The target is the ethyl tert-butyl ether degradation protein EthD, from Rhizobiaceae.

Target sequence: MSTQALLIVHTDVPNEADRASFDQWYDRHLPEALHVFGALRAWRTWSRTDPSKHTAFYEFSSLEEANAAIQSPGNEFDAKWGGRATRTRDIVEVAQRLPD

Starting binder sequence: SLEKREKLEELEERLEETIQEGKEDVKKAKKKQERIEAVFDFYSAIEALEDENEDVEDAKELVESYKSRFDFIIRQQ

The structures and binding effects described here may be plausible, but all are computed and none is measured.

The first design carries Ser44His, on the binder's second helix, and predicted binding is essentially unchanged. Serine lies against target Glu76, and histidine keeps that contact without finding another. The larger ring seems to fit but to add nothing, so the starting sequence remains the reference.

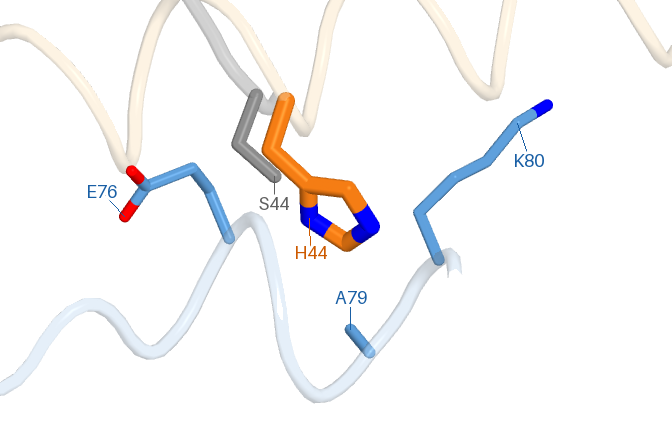
Ser44His beside target Glu76, Ala79 and Lys80, with the old side chain in gray, the new one in orange and target residues in blue. These views use one predicted model apiece and draw its polar contacts as dashes; the text counts only contacts that most of the models share.

Lys32Ala, toward the start of the same helix, is computed to be unfavorable. The lysine forms a salt bridge with target Glu65 and rests against target Ala68. With alanine, the binder can no longer be placed reliably, probably because a methyl group offers neither the charge nor the reach to secure this end of the helix.

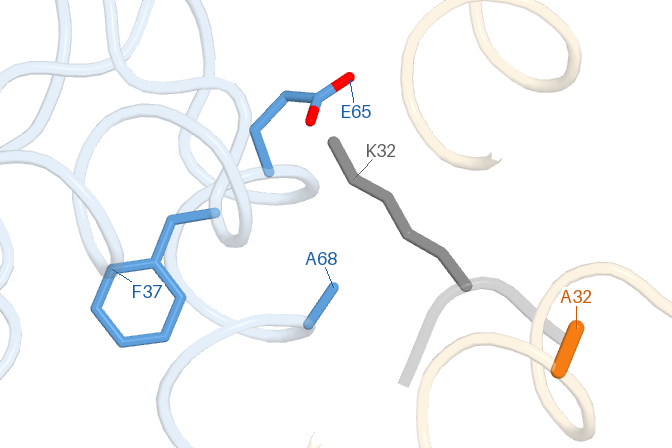
Lys32Ala, superimposed on the reference pose, with target Phe37, Glu65 and Ala68.

Farther along helix 2, Glu47Val reduces predicted binding. The glutamate accepts a hydrogen bond from target Trp25, which valine cannot do, and the design has no well-defined binding mode. A short, branched hydrocarbon may be a poor match for this partly polar surface.

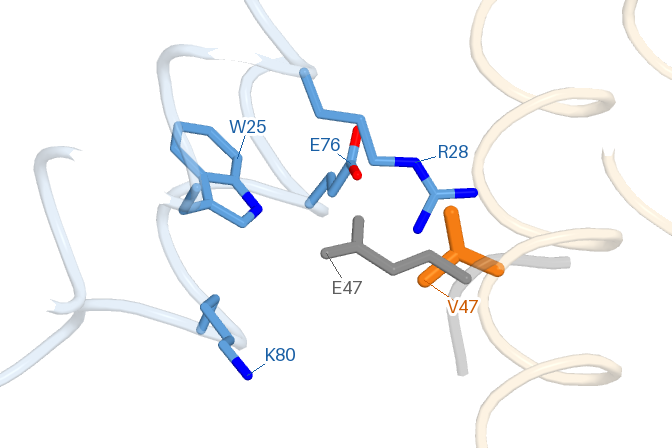
Glu47Val with target Trp25, Arg28, Glu76 and Lys80.

The next design pairs Glu37Phe with Glu47Leu and is disfavored by the calculation. In the reference, these helix 2 glutamates meet target Pro73 and Trp25, respectively. Making both hydrophobic removes their side chains' capacity for hydrogen bonding, but the resulting complex is too uncertain to show new contacts, and the loss cannot be assigned to either substitution.

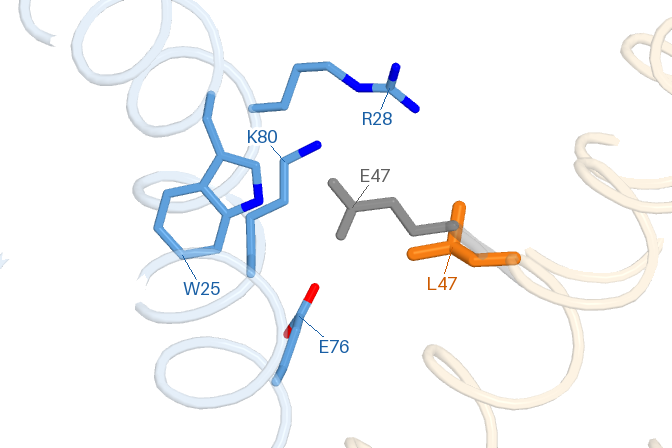
The Glu47Leu site, surrounded by target Trp25, Arg28, Glu76 and Lys80.

Ser44Lys is predicted to be damaging. One might expect lysine to pair with target Glu76, the serine's neighbor, yet no dependable bound arrangement emerges. Since histidine is tolerated here, added bulk alone is an unconvincing explanation, and the contacts leave the cause open.

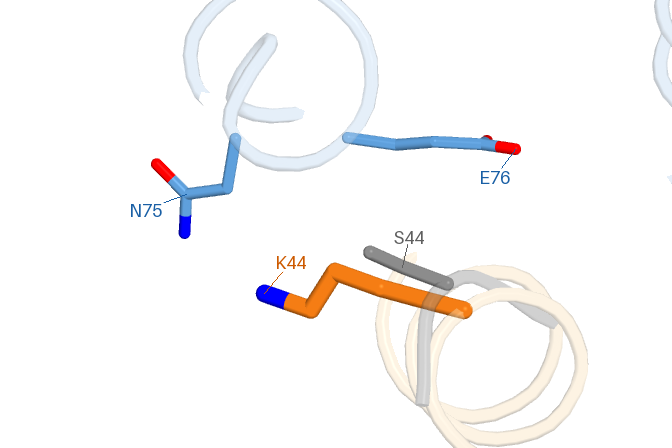
Ser44Lys near target Asn75 and Glu76.

With Phe40Tyr, in the middle of helix 2, predicted binding is reduced. The phenylalanine sits at the center of the interface, among target His29, Ala33, Val36, Phe37 and Glu76. Tyrosine adds only a hydroxyl, but the binder's placement becomes uncertain. This largely nonpolar site probably lacks either the room or a suitable partner for a buried polar group.

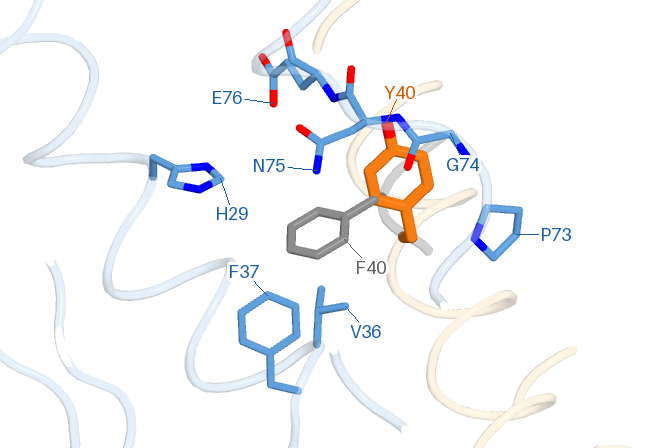
Phe40Tyr with target His29, Val36, Phe37 and the stretch from Pro73 to Glu76.

Ile36Val on helix 2, combined with Arg75Lys on helix 3, is computed to be unfavorable. Binder Ile36 nestles against target Val36, Phe37 and Ala68, whereas binder Arg75 only grazes target His35. The new design does not settle into a clear position. Removing a carbon from the hydrophobic contact seems the likelier cause, although neither substitution is tested alone.

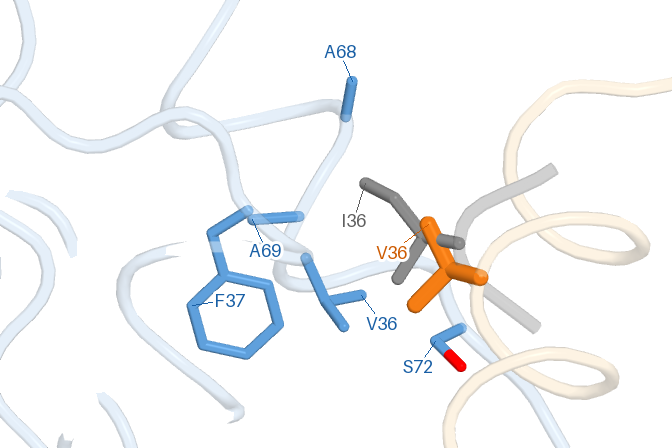
Ile36Val facing target Val36, Phe37, Ala68, Ala69 and Ser72.

With Glu47Tyr, predicted binding is greatly improved. In place of the hydrogen bond to target Trp25, the tyrosine lies against target Arg28 and Glu32 and hydrogen bonds to the latter. An aromatic ring can cover the aliphatic stems of charged residues while its hydroxyl engages a carboxylate, a combination that valine and leucine lack and that plausibly explains the gain. Elsewhere, binder Gln33 and Glu37 acquire hydrogen bonds to target Gln71 and Asn75, respectively, and binder Lys67 no longer sits close to the like charge of target Arg28. This design becomes the reference.

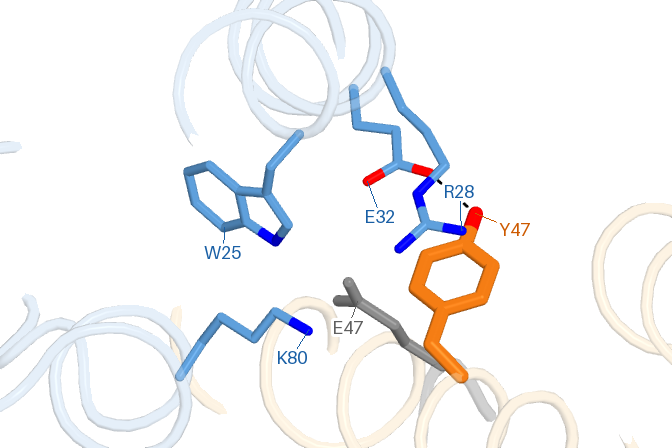
Glu47Tyr with target Trp25, Arg28, Glu32 and Lys80.

Phe40Val together with Asp51Gly is strongly disfavored by the calculation. One substitution removes the ring from the patch around target Ala33, Val36 and Phe37, and the other removes the carboxylate that links the far end of helix 2 to target Lys80. No trustworthy complex is obtained, and either loss could contribute.

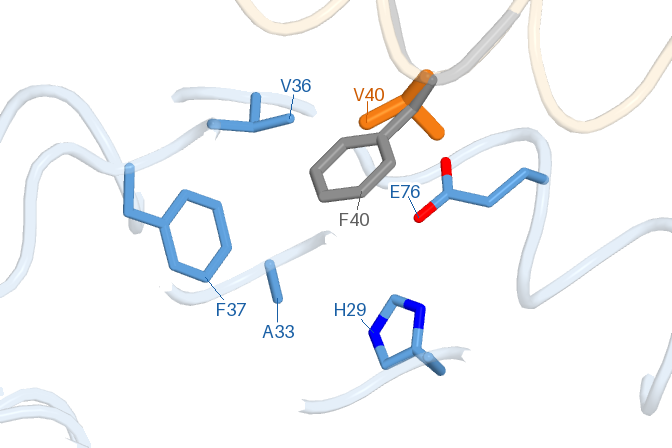
Phe40Val, superimposed on the reference pose, with target His29, Ala33, Val36, Phe37 and Glu76.

Phe40Thr, made alone, is predicted to be severely damaging. Threonine is small and partly polar, so it presumably cannot fill the space that phenylalanine occupies between target His29, Ala33, Val36 and Phe37. The binding mode is unresolved even with binder Asp51 present, which points to the importance of the ring itself.

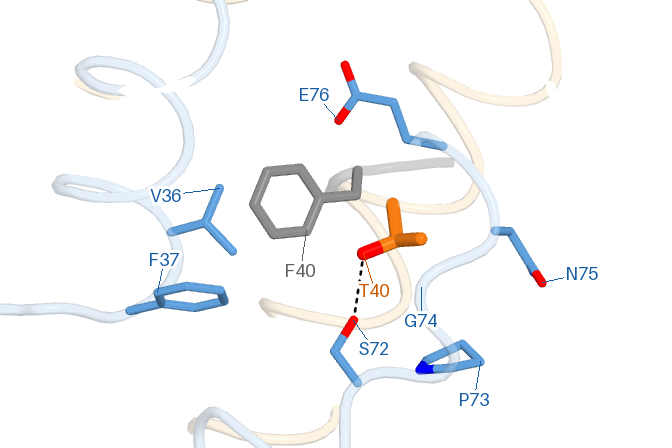
Phe40Thr with target Val36, Phe37 and the stretch from Ser72 to Glu76.

One helical turn away, Tyr43Asn sharply reduces predicted binding. In the reference, this tyrosine leans on target Glu32, the residue that binder Tyr47 also engages. Asparagine leaves the binder without a reliable position. It can still form hydrogen bonds, so what is missing is probably the reach and broad surface of the ring.

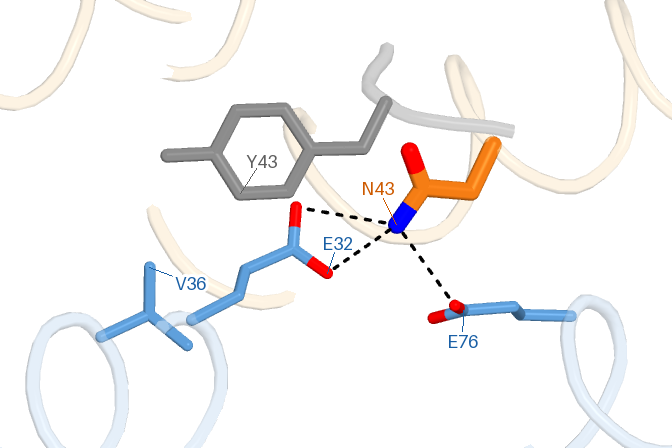
Tyr43Asn near target Glu32, Val36 and Glu76.

Ser44Gly is computed to be favorable. Where serine sits against target Glu76, glycine makes only glancing contact, and no new interaction accounts for the gain. Glycine usually costs helix stability, but here having no side chain may let the surfaces settle together more comfortably. That reading is tentative, because the tolerance of histidine rules out a simple trend with size. Gly44 joins Tyr47 in the reference.

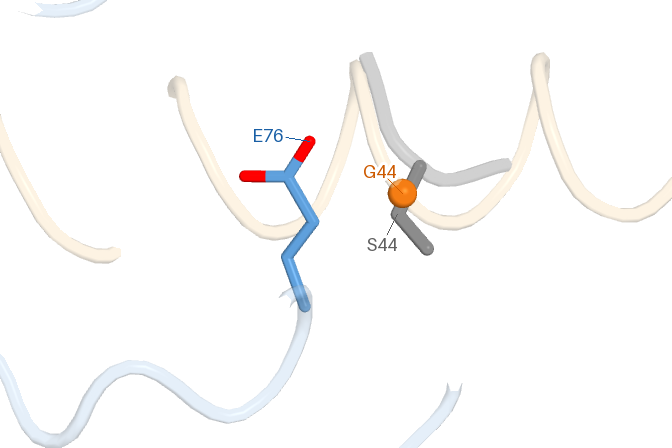
Ser44Gly opposite target Glu76.

A design combining Val26Ala on helix 1 with Glu37Arg on helix 2 is disfavored by the calculation. Binder position 26 has no persistent contact with the target as either residue, so any effect there is likely to act through the binder's own fold. Binder Glu37 rests on target Pro73 in this reference, while arginine only brushes target Ser72 and Pro73. A looser fit to that loop may be responsible, but the two effects cannot be separated.

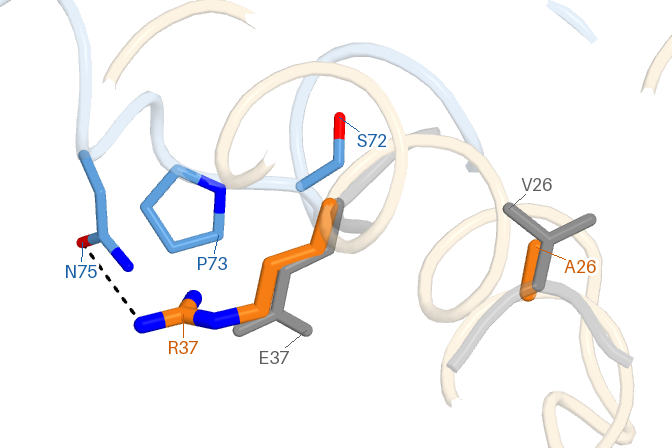
Glu37Arg and Val26Ala, with target Ser72, Pro73 and Asn75.

Gln33Trp and Glu50Gln, at opposite ends of helix 2, are together predicted to be advantageous. Binder Gln33 contacts target Ala68 and hydrogen bonds to target Gln71. Tryptophan gives up that bond but spreads across target Ala68, Gln71, Ser72 and Pro73. At binder position 50, the salt bridge to target Arg28 fades to a marginal contact, and nearby, binder Tyr43 regains a contact with target Val36 that it has in the starting design. The broader tryptophan surface is a tempting explanation, but this comparison cannot say which substitution helps. Both pass into the reference.

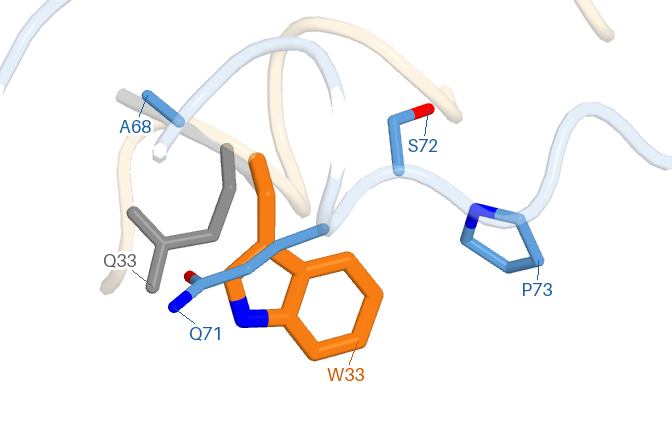
Gln33Trp against target Ala68, Gln71, Ser72 and Pro73.

Lys32Asn with Trp33Leu is computed to be highly unfavorable. Asparagine cannot replace the lysine's salt bridge to target Glu65, and leucine offers less surface than tryptophan to target Ala68 and the segment from Gln71 to Pro73. The modelled complex is too uncertain to inspect. The earlier Lys32Ala result makes the lost lysine a reasonable suspect, without clearing the leucine.

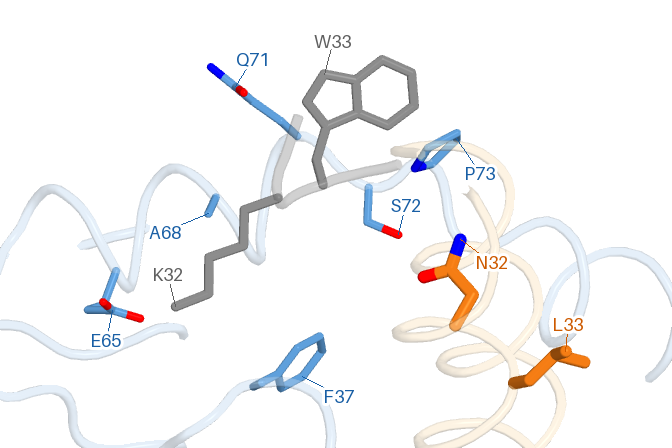
Trp33Leu and Lys32Asn, superimposed on the reference pose, with target Phe37, Glu65, Ala68, Gln71, Ser72 and Pro73.

Glu37Tyr greatly reduces predicted binding. In the current reference, the glutamate lies against target Pro73 and Asn75 and hydrogen bonds to target Ser72 and Asn75, as well as to the backbone of Gly74 and Asn75. Tyrosine preserves the packing, but of the hydrogen bonds only a backbone link to target Asn75 is left. A carboxylate is well suited to the exposed amide groups where a loop enters a helix, and losing that network appears to outweigh a renewed contact between binder Phe40 and target Glu76.

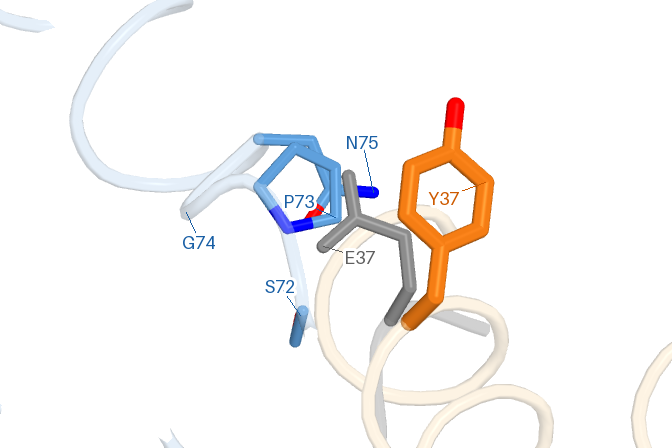
Glu37Tyr beside target Ser72, Pro73, Gly74 and Asn75.

Trp33Ser is predicted to be tolerated, with about the same outcome as the reference, which is retained. Serine touches only target Gln71, giving up the tryptophan's contacts with target Ala68, Ser72 and Pro73. That extra surface therefore seems to contribute little. Glu50Gln may have had a part in the earlier paired gain, although it is never tested by itself.

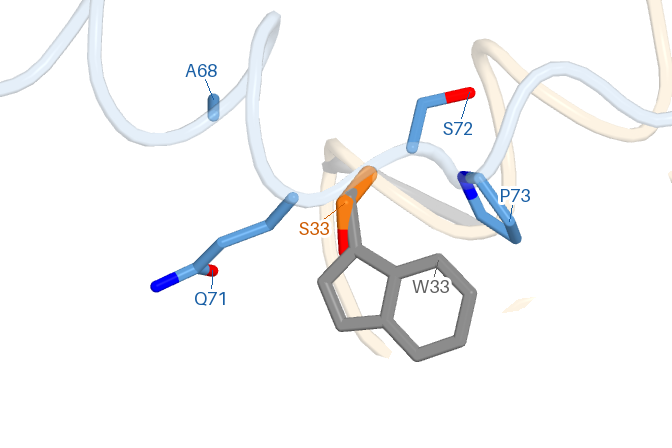
Trp33Ser with target Ala68, Gln71, Ser72 and Pro73.

The best design overall carries Gln33Trp, Ser44Gly, Glu47Tyr and Glu50Gln. Its predicted binding is greatly improved over the start, and its interface is modelled with confidence.

Final binder sequence: SLEKREKLEELEERLEETIQEGKEDVKKAKKKWERIEAVFDFYGAIYALQDENEDVEDAKELVESYKSRFDFIIRQQ

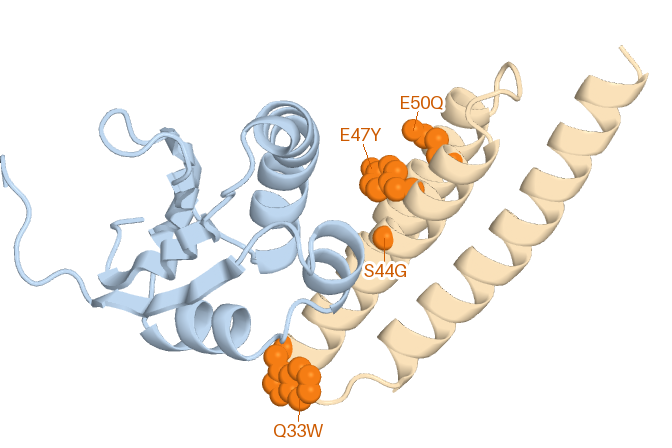
The whole final complex, with the target in pale blue, the binder in pale orange and the side chains that differ from the start as orange spheres.

Against this surface of EthD, the predictions favor a binder helix with a hydrophobic center and specific polar contacts on either side. Binder Phe40 and Ile36, supported by Val39, cover the patch around target Val36 and Phe37. Position 40 does best as phenylalanine, with both an added hydroxyl and a small side chain disfavored. Tyrosines at binder positions 43 and 47 gather around target Glu32, which also pairs with binder Lys67, and position 47 appears to benefit from having both a ring and a hydrogen bond donor.

On the flanks, the calculation prefers lysine at binder position 32, facing target Glu65, and glutamate at position 37, facing the target segment from Ser72 to Asn75. Binder Asp51 retains a salt bridge to target Lys80, though its separate value is untested. Glycine is the favored residue among those tried at binder position 44, position 33 accepts serine as readily as tryptophan, and position 50 does not need its charge. The predictions argue against shrinking the central aromatic residues, removing the lysine at 32, putting lysine at 44, using a short aliphatic residue at 47, or trading the carboxylate at 37 for a bulkier group.